Design review of a minibinder against a Chloroflexota luciferase domain-containing protein

Target sequence: MIREIVQRIVNTISAWEGITANPHRFGGVEFKLGSIEIGHIHSNGMVDIPFTRKLRETLVANGDAQPHHLLHDSGWITVFARTDAEADHALRLYRLSYLHKKYRKSADRDETFALETQALGFKGIQLYE

Starting binder: DELERELIALYRQFRRFVAQGKTAEARETYEKFKAKLLEIERQLELSTSEEDEKRLSEAFYMAYDMIIMMLALLAAQ

Predicted structure:
């Protein structure tokens, strides 16, 4: 059931270090690292995640995501999490967003972020650019 | 704060054009509004301070909600 899939995503992301989960406008849930959002999910399983435009272009070109459902020109992407397999894919995208934002805030390069990013299995993603 | 005022002014201008039945002018104002939202997004990508991130994020989400309303009003034209 989509409700259970959405709850699994919320429970998983809420456990990540530094993440707060808050009500999102129109009945969804948004996830923040400090004051910056790593993504949000709607009650119908629609997942919206912000990336840089460069990362978004790579993800879309590889078939890993679609442009945001309304802001097609932005760095935001949209996927749907209506099955367990779709939820697992969405969680990898959320993790990429989370790691990218943690990396941006680090003054020093951390090989842990690179290894975690590589383990996610996305092609052509470079967080160090 | 200043970004929020600029966005609110554009939104009010859009609403005035819709009320007057000036659909082309409303669409032009929407495009200006969207361009500003996309610039806020770009500034968020470049932001290095938590204060700027908070300010830009608040402006972005306000603009996002207004975009949804503007699109609904244009579809009703």
């Amino acid at each position: 059931m989509i409700r259970e899939i959405v709850q699994r995503i919320v429970n998983t992301i809420s456990a990540w270090e530094g993440i707060t989960a808050n009500p999102h406008r129109f009945g969804g849930v948004e996830f923040k690292l400090g004051s910056i959002e790593i993504g949000h999910i709607h009650s119908n399983g629609m997942v919206d995640i912000p990336f840089t435009r460069k990362l978004r272009e790579t993800l879309v070109a590889n078939g890993d995501a679609q442009p945001h459902h309304l802001l097609h020109d932005s760095g935001w992407i949209t996927v749907f999490a209506r099955t367990d397999a779709e939820a697992d894919h969405a969680l990898r995208l959320y993790r990429l967003s989370y790691l990218h934002k943690k990396y941006r805030k680090s003054a020093d390069r951390d090989e842990t972020f690179a290894l975690e990013t590589q383990a996610l299995g996305f092609k052509g993603i470079q967080l160090y650019e | 704060d200043e970004l929020e005022r600029e966005l609110i002014a554009l939104y009010r201008q859009f609403r005035r054009f819709v009320a007057q039945g000036k659909t082309a002018e409303a669409r032009e104002t929407y495009e200006k509004f969207k361009a500003k939202l996309l610039e806020i997004e770009r500034q968020l990508e470049l932001s290095t301070s938590e204060e700027d991130e908070k300010r830009l994020s608040e402006a972005f989400y306000m603009a996002y909600d207004m975009i949804i309303m503007m699109l609904a009003l244009l579809a009703a034209q």

Every structure, gain, loss and neutral effect described here is computed rather than measured.

1. F60Y adds a hydroxyl in binder helix 3, where F60 has no assignable contacts because the starting binder cannot be placed reliably. The substitution likely makes the binder tighter, and this design becomes the current lead. Y60 lies against target W76 and hydrogen bonds to it, which may help settle the binder in one orientation.

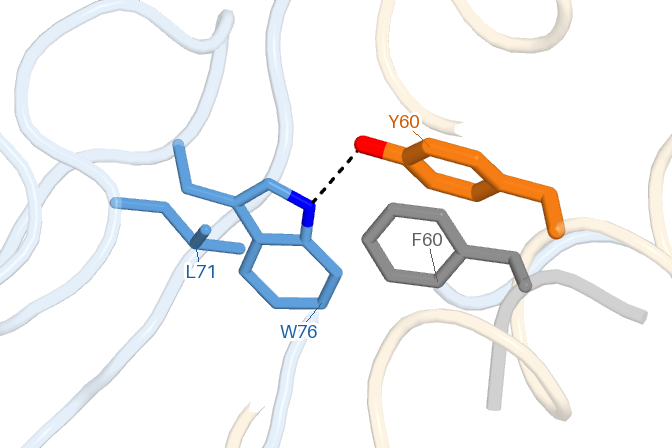
F60Y beside target L71 and W76, with the old side chain gray, the new one orange and target residues blue. In every panel, a dashed line is a polar contact in that particular model; the discussion ignores those that don't recur across predictions.

2. E25D/L71H changes a helix 2 glutamate with no persistent target contact and a helix 3 leucine resting on target L70. In silico, the pair should raise affinity, and both substitutions are kept. D25 also lacks a lasting contact, H71 still meets L70, and binder K34 loses its salt bridge to target D73. These contacts do not explain the gain, and neither substitution can be credited alone.

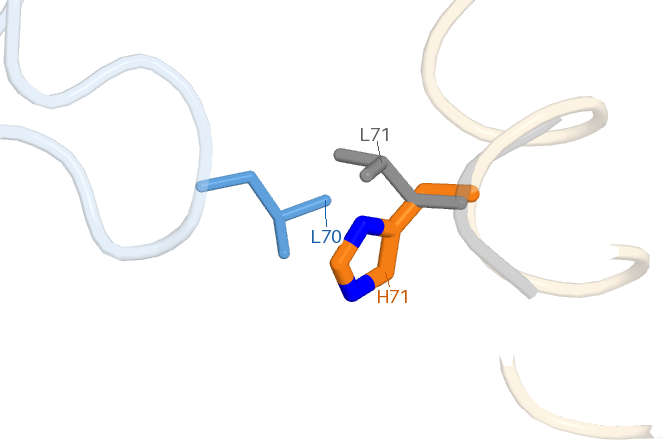
L71H beside target L70.

3. E41M replaces a helix 2 glutamate that engages three target residues: R53 by a salt bridge, S74 by packing and the G75 backbone by a hydrogen bond. By the model's reckoning, this variant is a far weaker binder than the current lead, and it is dropped. No reliable bound arrangement emerges, probably because methionine cannot supply the carboxylate's polar contacts.

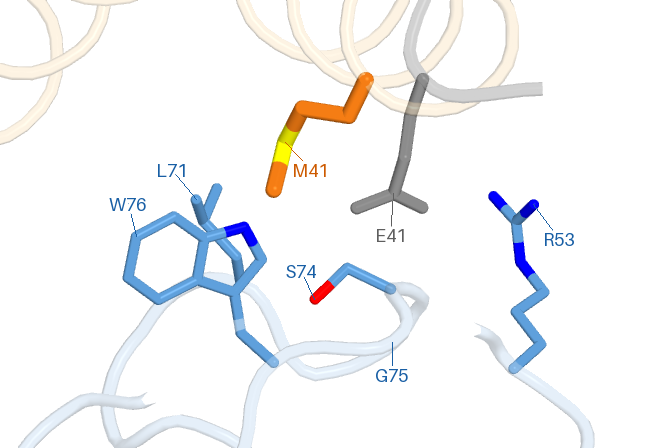
E41M with target R53, S74 and G75.

4. S57A removes a helix 3 hydroxyl that hydrogen bonds to the backbone of target S35. The predicted binding outcome against the current lead is a gain, and A57 is carried forward. Alanine only grazes target S35 and I36, and binder E45 loses its hydrogen bond to the target R53 backbone. Lost bonds do not account for a gain, though a small, helix-favoring residue may suit this position.

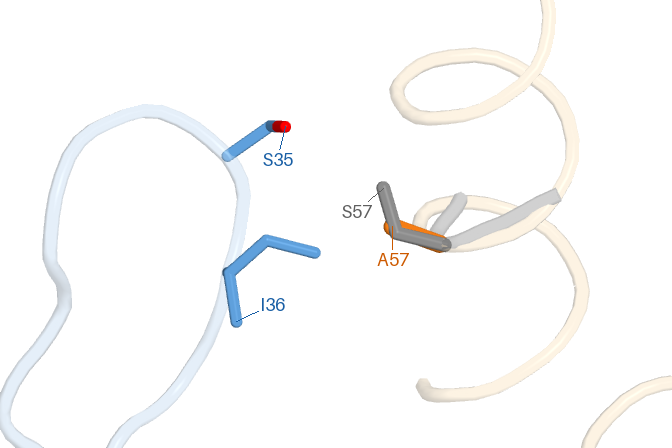
S57A next to target S35 and I36.

5. I68E/M69E puts two acids in helix 3, where both old residues contact target F26 and I68 also reaches target L70. The pair likely makes the binder looser than the current lead and is set aside. E68 sits near the like charge of target D48, E69 has no lasting contact, and binder D65 leaves F26, although binder E45 regains its backbone bond. Lost hydrophobic cover and charge repulsion are plausible causes.

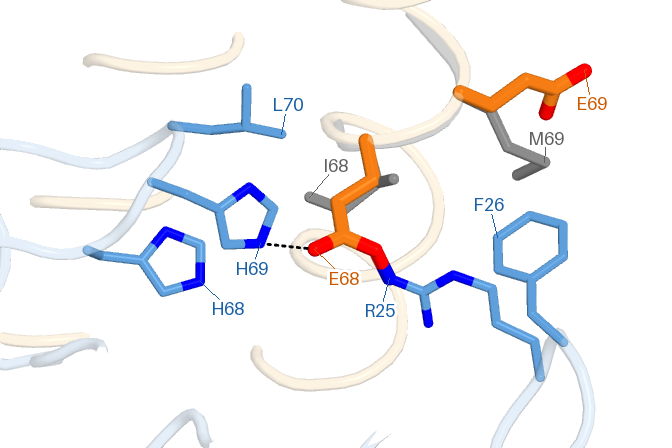
I68E/M69E with target R25, F26 and L70.

6. Y60F/I68E removes the hydroxyl bonded to target W76 and replaces the isoleucine lying on target F26 and L70. In silico, the pair should not appreciably alter affinity, so the current lead stands. F60 still rests on W76, while E68 hydrogen bonds to target H24 and forms a salt bridge with target R25. Binder E45 pairs with target R53, and binder D65 gains a backbone hydrogen bond to R25, but D65 and binder M69 both leave F26. New polar contacts may offset the losses, though the two substitutions' effects cannot be separated here.

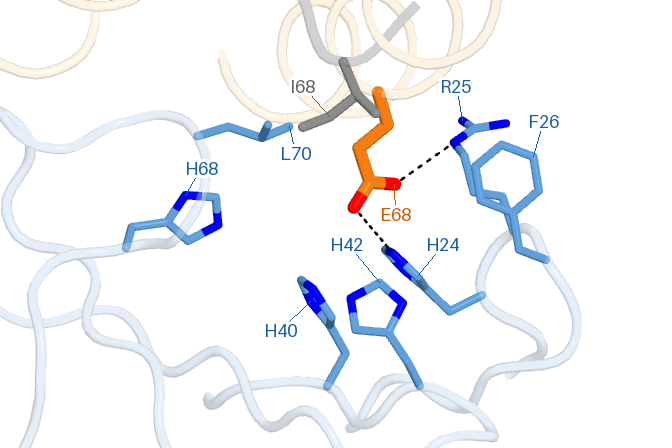
I68E among target H24, R25, F26 and L70.

7. I67M swaps a branched helix 3 side chain touching target L71 for a longer, flexible one. By the model's reckoning, the variant is a weaker binder than the current lead, and I67 stays. M67 reaches both target L70 and L71, but binder I68 loses L70 and binder D65 loses target F26. The extra reach seems to disturb its neighbors' packing.

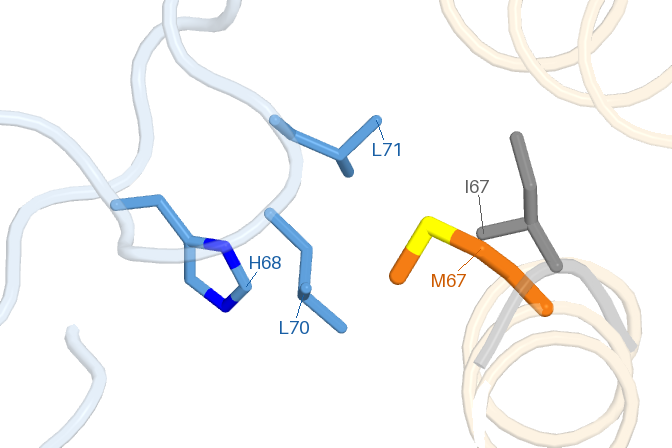
I67M with target H68, L70 and L71.

8. R42Y/I67V replaces a helix 2 arginine near the like charge of target R53 and shortens the isoleucine on target L71. The predicted binding outcome against the current lead is a wash, and neither is kept. Y42 just brushes R53, and V67 retains L71. Both changes may be harmless, or their effects may cancel.

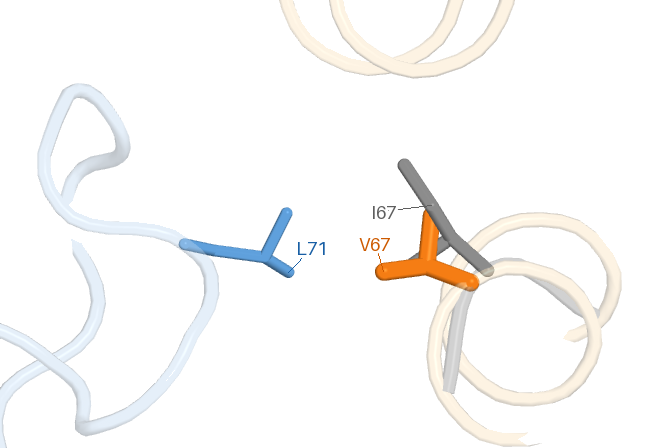
I67V beside target L71.

9. E41D keeps the charge but shortens the side chain that engages target R53, S74 and G75. It likely makes the binder far looser than the current lead and is rejected. D41 scarcely reaches R53 and G75, and binder D65 and M69 come away from target F26. Together with E41M, this suggests that the position needs both a carboxylate and glutamate's length.

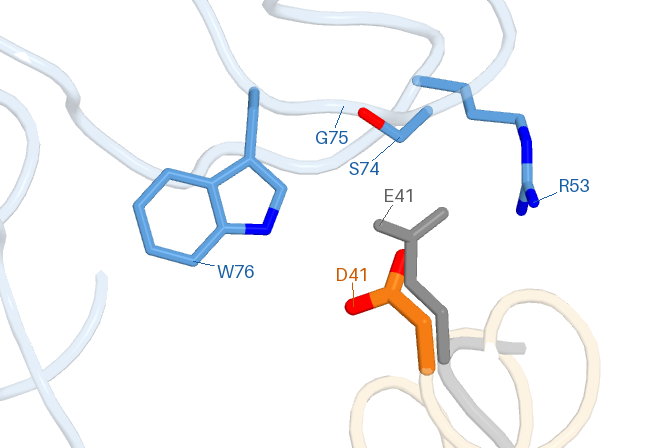
E41D with target R53, S74, G75 and W76.

10. Y64Q replaces a helix 3 tyrosine that nestles against target H40, H68, L71 and W76 and hydrogen bonds to both histidines. In silico, it should lower affinity sharply, so Y64 stays. Q64 keeps only W76. Binder Y60, Y61 and D65 lose their packing against target W76, I36 and R25 respectively, while binder E45 regains its bond to the target R53 backbone. The tyrosine probably anchors this whole stretch of helix.

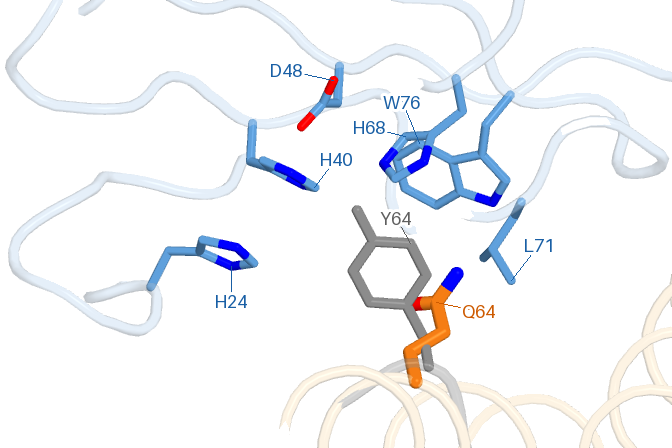
Y64Q among target H40, H68, L71 and W76.

11. L38I/R42E alters two helix 2 residues. L38 touches target R53, D73 and S74 and has a backbone hydrogen bond to R53, while R42 sits near that arginine's positive charge. By the model's reckoning, the variant is a stronger binder, and it becomes the current lead. I38 touches R53 and S74, and E42 lies against R53, taking over the salt bridge from binder E41. Binder S47 and E53 gain contacts with target R104, though E53 loses its salt bridge to target K105 and binder I68 leaves target L70. Turning repulsion into attraction may contribute, but neither substitution is tested alone.

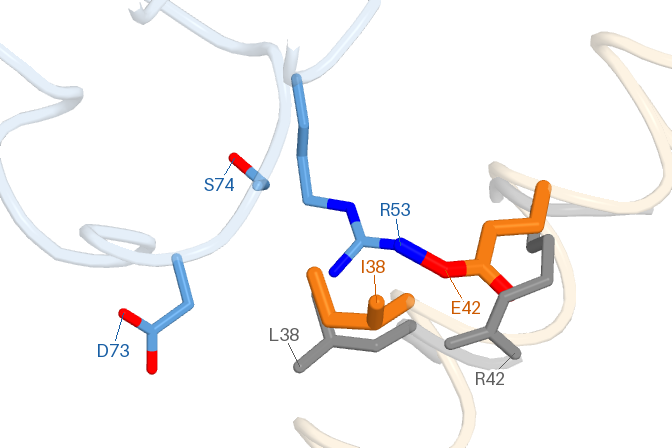
L38I/R42E with target R53, D73 and S74.

12. I38D puts an acid in place of the isoleucine resting on target R53 and S74. The predicted binding outcome against the current lead is a loss, and I38 stays. D38 forms a salt bridge with R53 but lies close to target D73. Binder K34 and E41 recover their salt bridges, and binder K54 meets target S35. Repulsion from D73 and lost nonpolar packing apparently outweigh these additions.

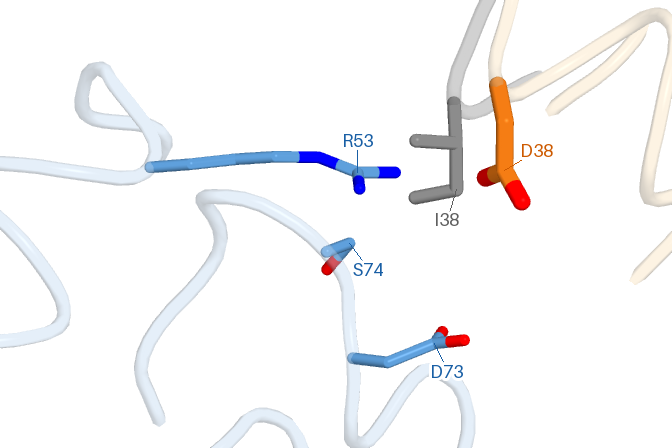
I38D with target R53, D73 and S74.

13. E50D shortens a helix 3 glutamate that has no persistent target contact. It likely makes the binder neither tighter nor looser, and the current lead is unchanged. D50 only skims target K105, so the position is probably too peripheral for this change to matter.

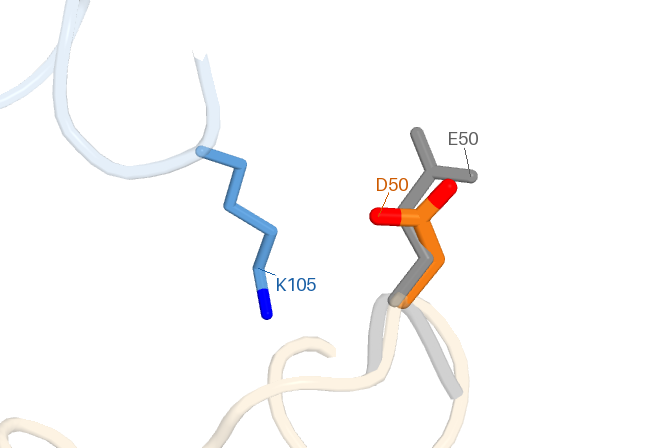
E50D near target K105.

14. A57I enlarges the alanine that lightly touches target S35 and I36. In silico, it should lower affinity, and it is not kept. I57 now presses on I36, but binder E53 loses that contact and binder S47 loses its hydrogen bonds to target R104. The added bulk may displace these neighbors, consistent with alanine faring best of the three residues tried here.

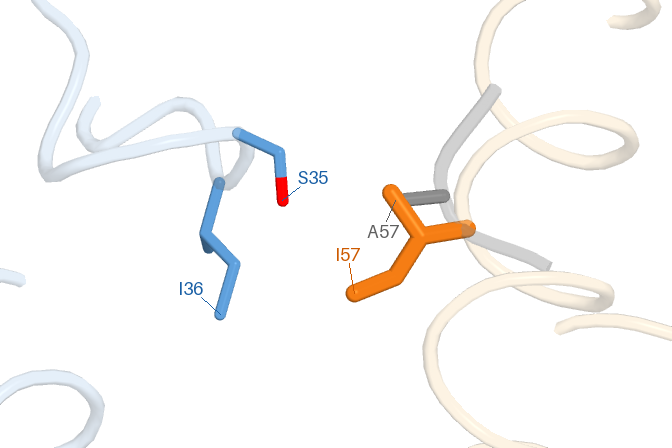
A57I next to target S35 and I36.

15. L44S/E53I changes two residues facing target I36 and R104. L44 in helix 2 grazes them, while E53 in helix 3 lies against both and forms a salt bridge with R104. By the model's reckoning, the variant is a far weaker binder than the current lead, and it is dropped. It cannot be placed reliably on the target. Losing the salt bridge could be responsible, as could losing a leucine that may support the binder's fold.

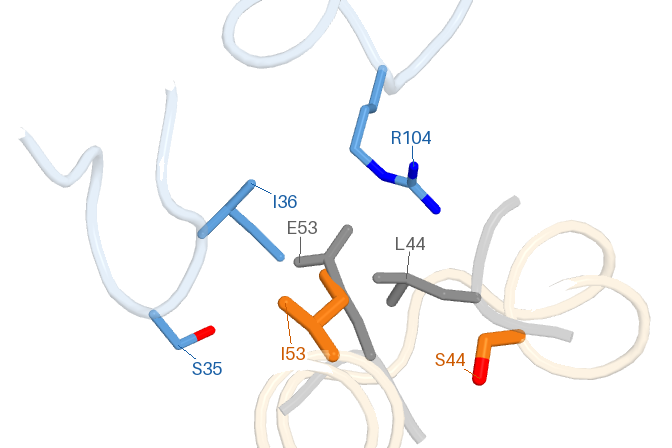
L44S/E53I laid onto the earlier design's pose, with target S35, I36 and R104.

16. I68E, now on its own, replaces the isoleucine touching target F26. The predicted binding outcome against the current lead is a loss, and I68 stays. E68 bonds to target H24 and R25 but sits near target D48. Binder I67 gains target L70, while binder D65 leaves F26 and binder S47 loses its bonds to target R104. Repulsion may tip the balance, since the approach to D48 appears in both losing I68E designs and not in the neutral one.

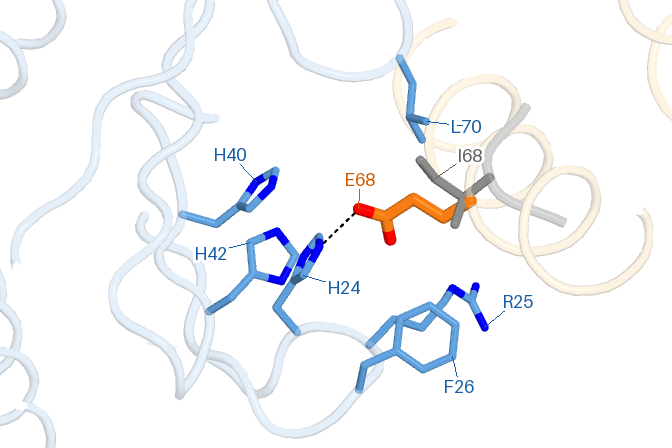
I68E with target H24, R25, F26 and L70.

The best design overall is design 11, which carries E25D/L38I/R42E/S57A/F60Y/L71H. It is predicted to bind far better than the starting binder, and its interface is modelled with confidence.

Final binder: DELERELIALYRQFRRFVAQGKTADARETYEKFKAKLIEIEEQLELSTSEEDEKRLAEAYYMAYDMIIMMHALLAAQ

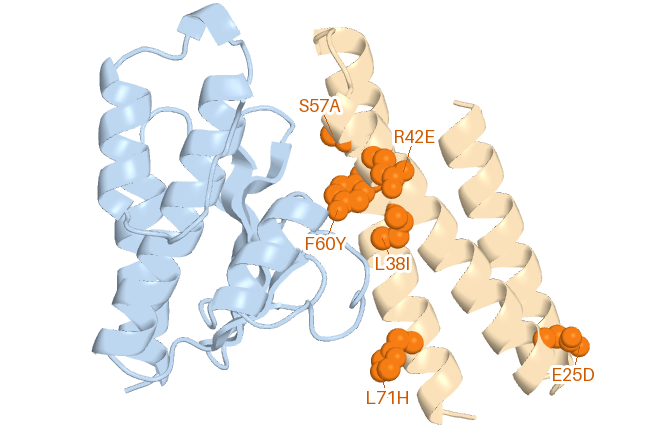
The final complex, with the target pale blue, the binder pale orange and side chains that differ from the start as orange spheres.

The predictions favor tyrosines at the center of binder helix 3: Y64 against target H40, H68, L71 and W76, Y61 against target I36 and E37, and Y60 against W76. The Y60 hydroxyl helps at the start, though its removal alongside I68E is neutral. Nearby, nonpolar I67, I68 and M69 cover target L71 and F26, binder H71 meets target L70, and binder position 57 does best as alanine.

Around this center, the predictions favor glutamates. Binder E41 reaches the target G75 backbone, E42 pairs with target R53 beside the binder's nonpolar I38, and E53 joins binder S47 in holding target R104. They argue against shortening or neutralizing binder E41, removing the ring at 64, combining L44S with E53I, adding bulk at 57, using methionine at 67, or placing acids at 38 and 68, close to target D73 and D48.